# Designing a minibinder for the phosphohistidine phosphatase SixA

The target was phosphohistidine phosphatase SixA from Eubacteriales.

Target sequence: MSTELVLFRHGKAENASLDVEIADVDRALTPKGVQDLKKSLVNLKIFLKSQHKILIWSSPLLRATQTAELIAKQLKVKKITSFDFISTGDFTAFSDELGKVEDAVSLVVVGHEPYLSEWSQIISGCRLPFKKGAGAGFEIISTAPVTGELTWFMQPKILRRIDLDQIGGKK

Starting binder: MSELFRVEFFGNEVYFRVDPEEQELFQEAMNFASSSSDDGDDDDDDEENEETEKLFEEFLKYLSKFLKDVLRR

Here is the predicted structure of the unmutated complex.
């Protein structure tokens, strides 16, 4: 069994003020952003491989940790691990930590553009244009160097609106 | 060998890796998308014009049927 990787862009957050640097780091999810995420996360659960242990890694920025907390709640995962390299886009550091993850794990990483697009290209050769609340799944083939195969990608409007209710109890 | 299928519908991308035997299940969503596509990806709101929304709901119906069949396996 291989490691499954999900890259997930945080949900819609308040716009930053041009004159306030602190406002960017403290930008929270909007009420609509939270509502849309809850719809998407019901479906996200169904895409994860059954019987995998689930790990959640997040950027330390508020909008990402709030998104990760909603994911953890939906997936009934107790721990979220924050890493600075997710907010800075340091793929080498990400790759080093990914190499420590065991097989039969589903790893969900909550991060930001442009890094998720760059990482998706490095991992699979597919550069993916993540909108806020988009997700992509990969099957990891190797970790030194990191290579993987894209299994799915969905923009938020699709992810929150597809109807998979009949499958939800199986996974 | 599995293949990566790509479709875009009103500025919303969906990519899925499918086995050859699953291609026919996806064909209805692909046919609908190719006949109805338009470009409008700058909105995050939940409301577009009524005609676009009806087309989007129909596309979602085909896509959901496909996903239920693939994920059931």
């Amino acid at each position: 069994m291989s490691t499954e990787l999900v890259l997930f862009r945080h949900g819609k957050a308040e716009n930053a003020s041009l004159d306030v640097e602190i406002a960017d780091v403290d930008r929270a999810l909007t009420p609509k952003g939270v509502q849309d995420l809850k719809k998407s996360l019901v479906n996200l659960k169904i895409f994860l491989k059954s019987q995998h242990k689930i790990l959640i890694w997040s950027s330390p920025l508020l909008r990402a940790t709030q998104t990760a907390e909603l994911i953890a709640k939906q997936l009934k995962v107790k721990k979220i691990t924050s890493f600075d390299f997710i907010s800075t886009g340091d793929f080498t550091a990400f790759s080093d930590e990914l190499g420590k993850v065991e097989d039969a794990v589903s790893l969900v990483v909550v991060g930001h553009e442009p890094y998720l697009s760059e990482w998706s290209q490095i991992i699979s050769g597919c550069r993916l244009p993540f909108k806020k609340g988009a997700g992509a799944g990969f099957e990891i083939i190797s970790t030194a160097p990191v290579t993987g195969e894209l299994t799915w990608f969905m923009q938020p409007k699709i992810l929150r609106r597809i109807d998979l209710d009949q499958i939800g109890g199986k996974k | 060998m599995s293949e990566l299928f790509r479709v875009e519908f009103f500025g919303n991308e969906v990519y899925f890796r499918v086995d050859p035997e699953e291609q026919e299940l996806f064909q209805e969503a692909m046919n609908f998308a190719s006949s109805s596509s338009d470009d409008g990806d700058d909105d995050d709101d939940d409301e577009e014009n009524e005609e676009t929304e009806k087309l989007f709901e129909e596309f979602l119906k085909y896509l959901s049927k496909f996903l239920k069949d693939v994920l059931r396996r």

Every structure and change in binding described here was predicted by computer, and none was measured.

## The second helix and second strand

The first candidate was K68L, in the binder's second helix, where K68 lay against the target's D163, L164 and I167 and formed a salt bridge with D163. The predicted verdict was a roughly equivalent binder, so the starting design remained the parent sequence. Leucine gave up D163 and touched the target's L164, Q166 and I167. The salt bridge was probably dispensable, or the new packing made up for it.

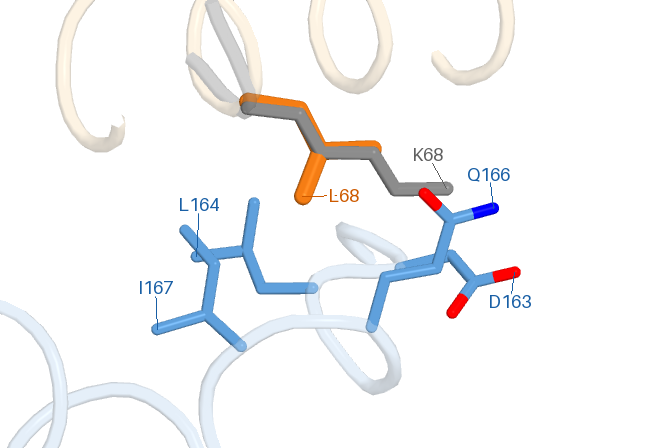
K68L beside the target's D163, L164, Q166 and I167, with the old side chain in gray, the new one in orange and target residues in blue. Throughout, dashed lines are the polar contacts of just the one model drawn; only those that persist from model to model count as bonds in the text.

Y15E changed the binder's second strand, where Y15 rested on the target's L128, L150 and F153 and paired with F153 through backbone hydrogen bonds. With Y15E in place, the target was predicted to be engaged far worse than by the parent sequence. No reliable binding arrangement emerged. A charged carboxylate was presumably a poor substitute for a ring covering three nonpolar side chains.

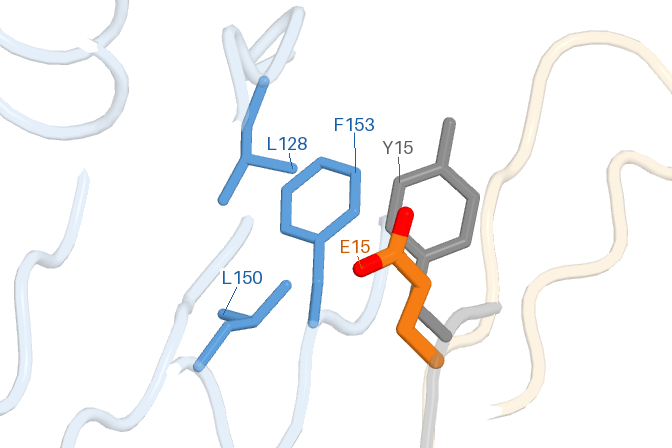
Y15E with the target's L128, L150 and F153.

## The middle of the second helix

Next came S64R. The binder's S64 touched the target's D163 and hydrogen-bonded to its backbone. Owing to S64R, the modelled complex strengthened, and this candidate became the parent sequence. Arginine hydrogen-bonded to the backbone of the target's R161 and I162 and lay against I162, although the binder lost its contacts with M154 and its salt bridge to D163. The long side chain may have helped by reaching backbone carbonyls at the end of the target's helix.

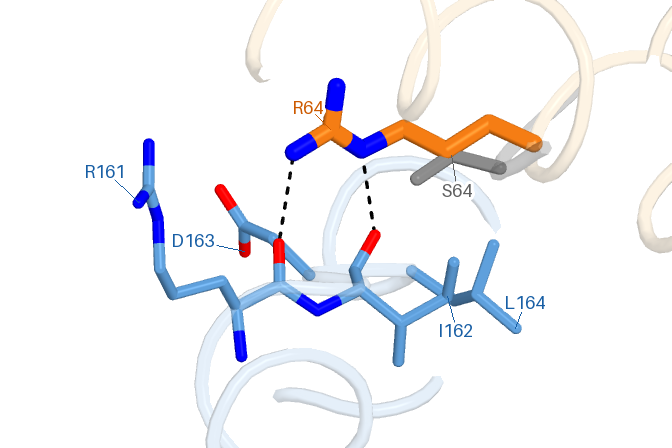
S64R with the target's R161, I162, D163 and L164.

L60S lay one helical turn away, where the binder's L60 now touched only the target's R161. For predicted binding, L60S was beneficial, and the parent sequence carried both replacements from here on. Serine still touched R161. The binder's N12, E13 and V14 gained contacts with the target's K131, P129 and M154, respectively, while the binder's D44 lost a salt bridge to the target's K12. The smaller side chain perhaps let the binder's strand settle closer.

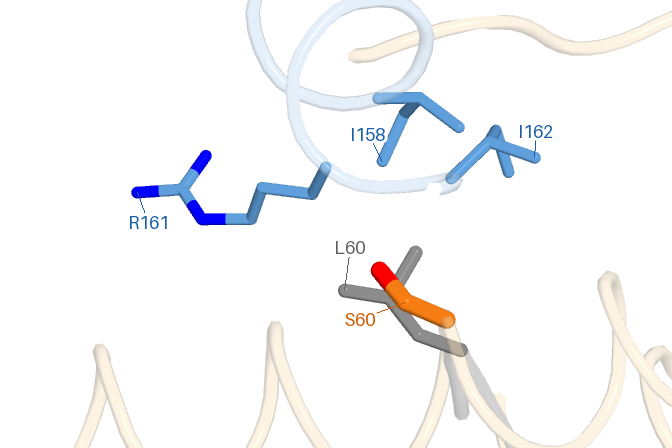
L60S with the target's I158, R161 and I162.

## The paired strand and the far end of the helix

F16H altered a binder strand residue whose ring sat against the target's F47, W152 and M154. The variant's predicted affinity was far lower than that of the parent sequence. It could not be placed on the target with confidence. Histidine kept a ring, but one likely too small and polar for this hydrophobic patch.

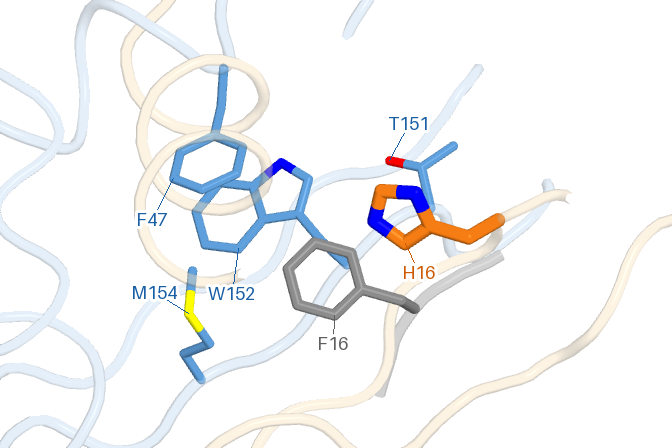
F16H, laid onto the parent sequence's pose, with the target's F47, T151, W152 and M154.

L71K lay near the end of the binder's second helix, where L71 met the target's I46 and I167. Following L71K, the modelled complex was much less stable. Lysine only grazed I46. The binder's F9 and S60 gained contacts, but its G11, E13 and F59 lost some. Putting a charge between two isoleucines probably loosened this end and shifted the binder.

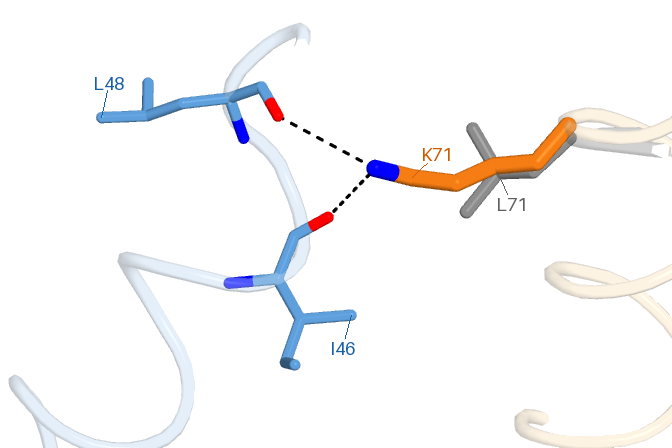
L71K with the target's I46 and L48, the old binder laid onto the new pose.

E13I returned to the strand. The binder's E13 touched the target's P129 and F153, and held Q155 through backbone pairing and a further hydrogen bond. The predicted verdict was a severely impaired binder. Isoleucine kept the packing but lost the bonds to Q155, and the binder's G11 and N12 let go of the target's K131. Nonpolar contact alone seemed unable to secure this end of the strand.

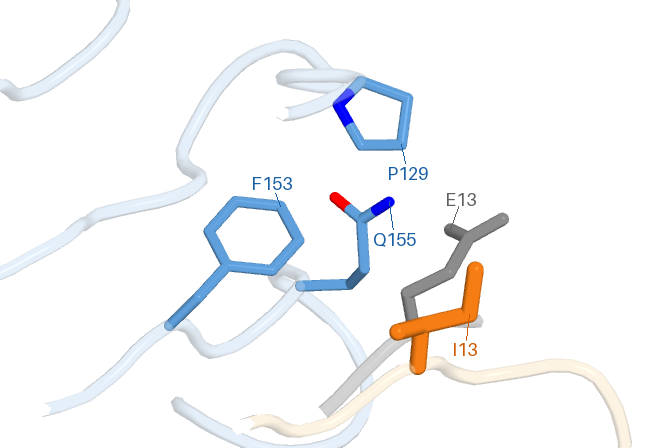
E13I with the target's P129, F153 and Q155.

## Along the helical face

In the next candidate, F56S, the replaced binder residue had lain across the target's K157, I158 and R161. With F56S in place, predicted engagement was far poorer than for the parent sequence. No dependable pose was found. Serine was probably too small to cover I158 and the hydrocarbon stems of its two basic neighbors.

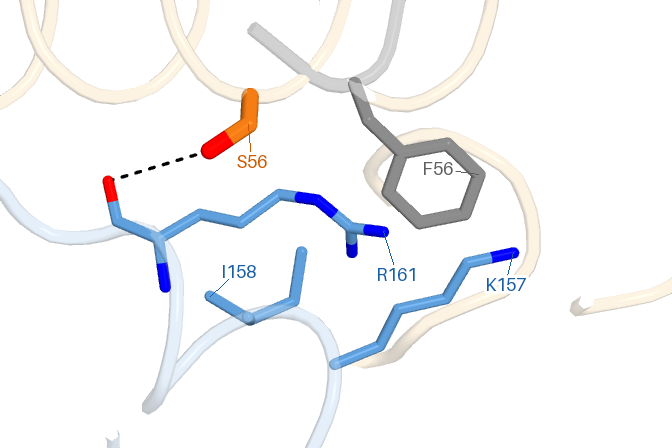
F56S with the target's K157, I158 and R161.

L67F enlarged a binder side chain that nestled against the target's F47 and L164. Owing to L67F, the complex was predicted to weaken sharply. The binder's placement became uncertain. Since both residues are hydrophobic, the likely problem was fitting a rigid, bulkier ring into a space suited to leucine.

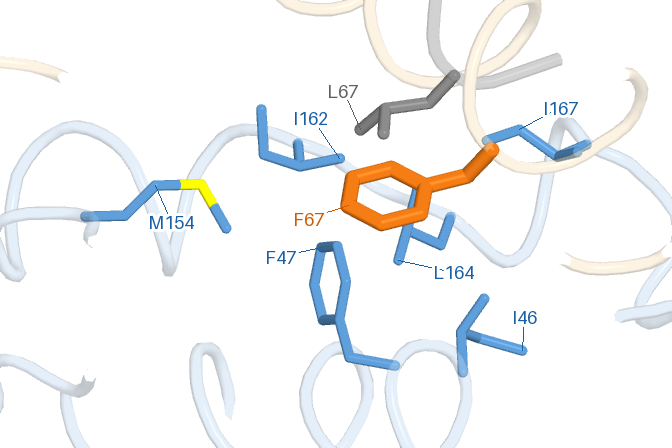
L67F, laid onto the parent sequence's pose, with the target's I46, F47, M154, I162, L164 and I167.

R64N revisited the binder's R64, which now hydrogen-bonded to the backbone of the target's R161 and touched I162 and D163. For predicted binding, R64N was largely inconsequential, and the parent sequence kept arginine. Asparagine bonded to the backbone of the target's D163 and touched D163 and L164. A positive charge therefore seemed unnecessary, at least alongside L60S. The original serine had also bonded to the D163 backbone, so that bond alone could not explain the differences at this position.

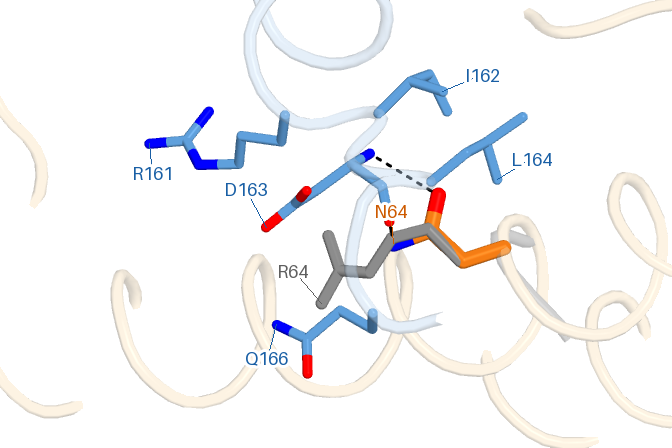
R64N with the target's R161, I162, D163, L164 and Q166.

## The two strands and the binder's C-terminus

F9L lay in the binder's first strand, where F9 made only glancing contact with the target's I158. The computed affinity of this variant was far below that of the parent sequence, and no convincing pose remained. So slight a contact did not explain the drop. The ring may instead have supported the binder's own fold.

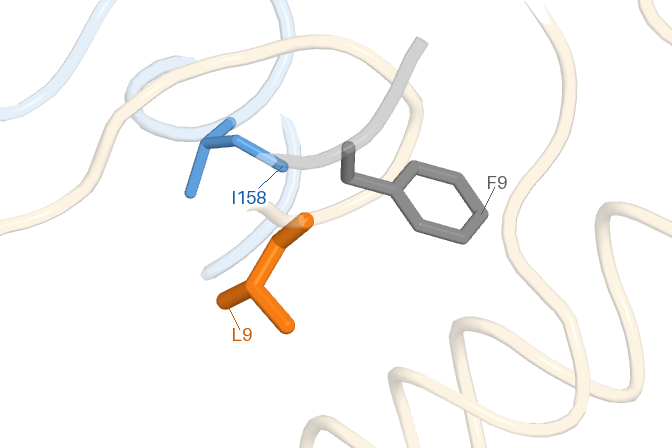
F9L with the target's I158.

F16Q again replaced the binder ring that covered the target's F47, W152 and M154. Following F16Q, the predicted complex was far less stable. As with histidine, there was no trustworthy arrangement, which suggested that this patch needed a large nonpolar partner.

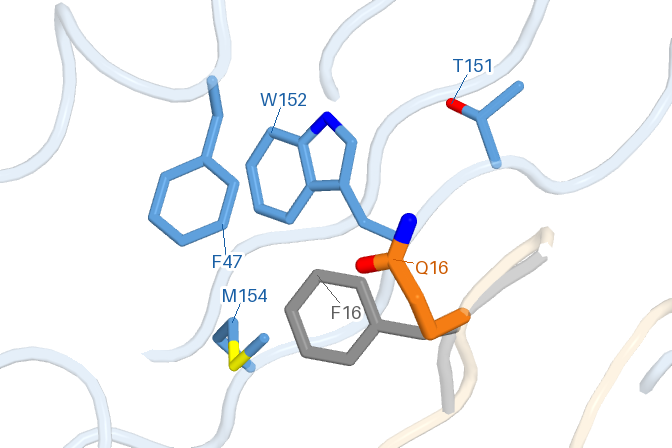
F16Q with the target's F47, T151, W152 and M154.

R72K changed the binder's penultimate residue, which had no persistent contact with the target. The predicted verdict was an impaired binder. Lysine kept the charge and likewise made no lasting contact, so the contacts left this result unexplained.

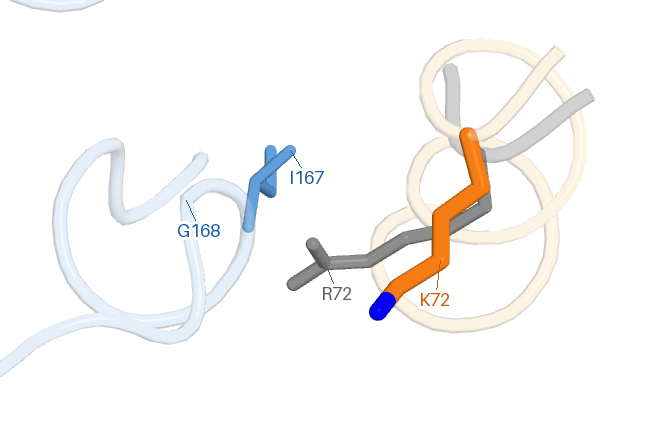
R72K with the target's I167 and G168.

## Around the target's Q155 and I158

E13A shortened the binder glutamate that touched the target's P129 and F153 and hydrogen-bonded to Q155. With E13A in place, the target was predicted to be engaged much more weakly. Alanine preserved the F153 contact and the backbone pairing, but lost P129 and the additional bond to Q155. As with isoleucine, the binder's N12 also released the target's K131. Together, the two variants suggested that glutamate's polar tip helped organize this region.

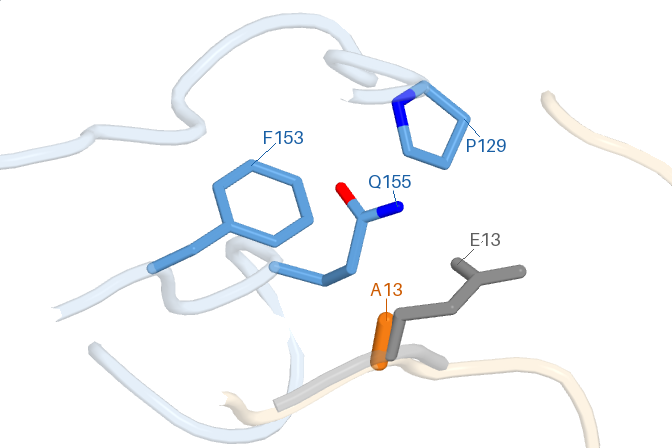
E13A with the target's P129, F153 and Q155.

F56W put a larger ring where the binder's F56 met the target's K157, I158 and R161. Owing to F56W, the modelled complex weakened greatly. Tryptophan touched the same three residues, but the binder's E13, V14 and S60 lost contact with the target's P129, M154 and R161, respectively. The extra bulk may have propped the partners apart.

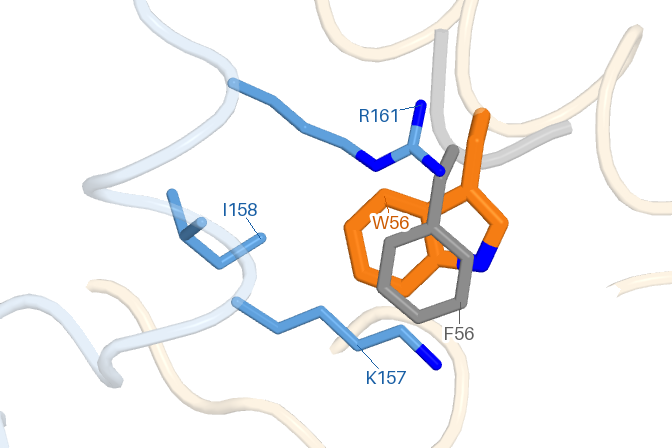
F56W with the target's K157, I158 and R161.

F56I placed a branched aliphatic side chain at the same site, where the ring had spanned those three target residues. For predicted binding, F56I was very harmful. Isoleucine reached only R161, and the binder's N12 and E13 lost contacts too. With serine, tryptophan and isoleucine all faring badly, phenylalanine's particular size and flat shape appeared to matter.

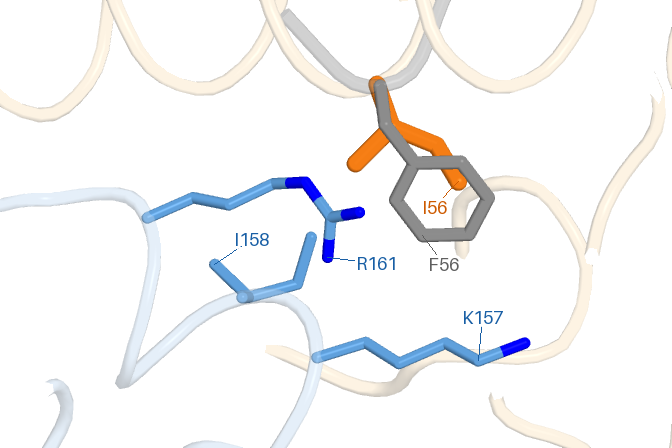
F56I with the target's K157, I158 and R161.

## What the predictions favored

The best design overall was L60S+S64R, with a confidently modelled interface and far better predicted binding than the starting binder.

Final sequence: MSELFRVEFFGNEVYFRVDPEEQELFQEAMNFASSSSDDGDDDDDDEENEETEKLFEEFSKYLRKFLKDVLRR

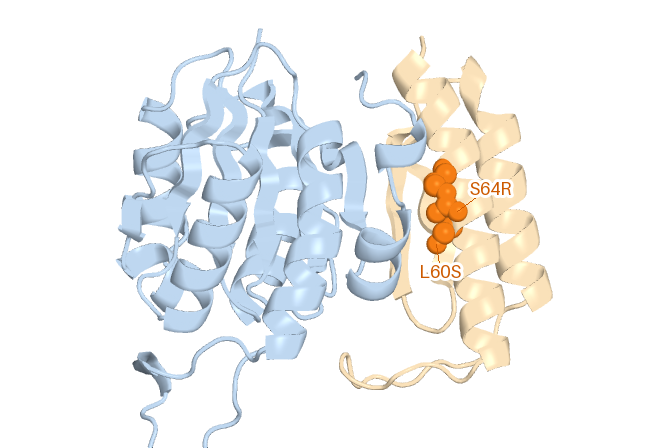
The final complex, with the target in pale blue, the binder in pale orange and the side chains changed by L60S+S64R as orange spheres.

The predictions favored a binder strand paired with the target's T151, F153 and Q155. On that strand, they favored tyrosine at 15 over the target's L128, L150 and F153, phenylalanine at 16 against F47, W152 and M154, and glutamate at 13 hydrogen-bonded to Q155.

On the binder's helix, they favored phenylalanine at 56 across the target's K157, I158 and R161, and leucines at 67 and 71 against F47, L164, I46 and I167. Serine was preferred to leucine at binder position 60. Position 64 suited arginine or asparagine bonding to the target's backbone, and 68 accepted lysine or leucine.

The changes to avoid were polar or charged residues at binder positions 15, 16 and 71, nonpolar ones at 13, a different size or shape at 56, and extra bulk at 67. The predictions also favored keeping the binder's F9 and R72, even though they had little or no contact with the target.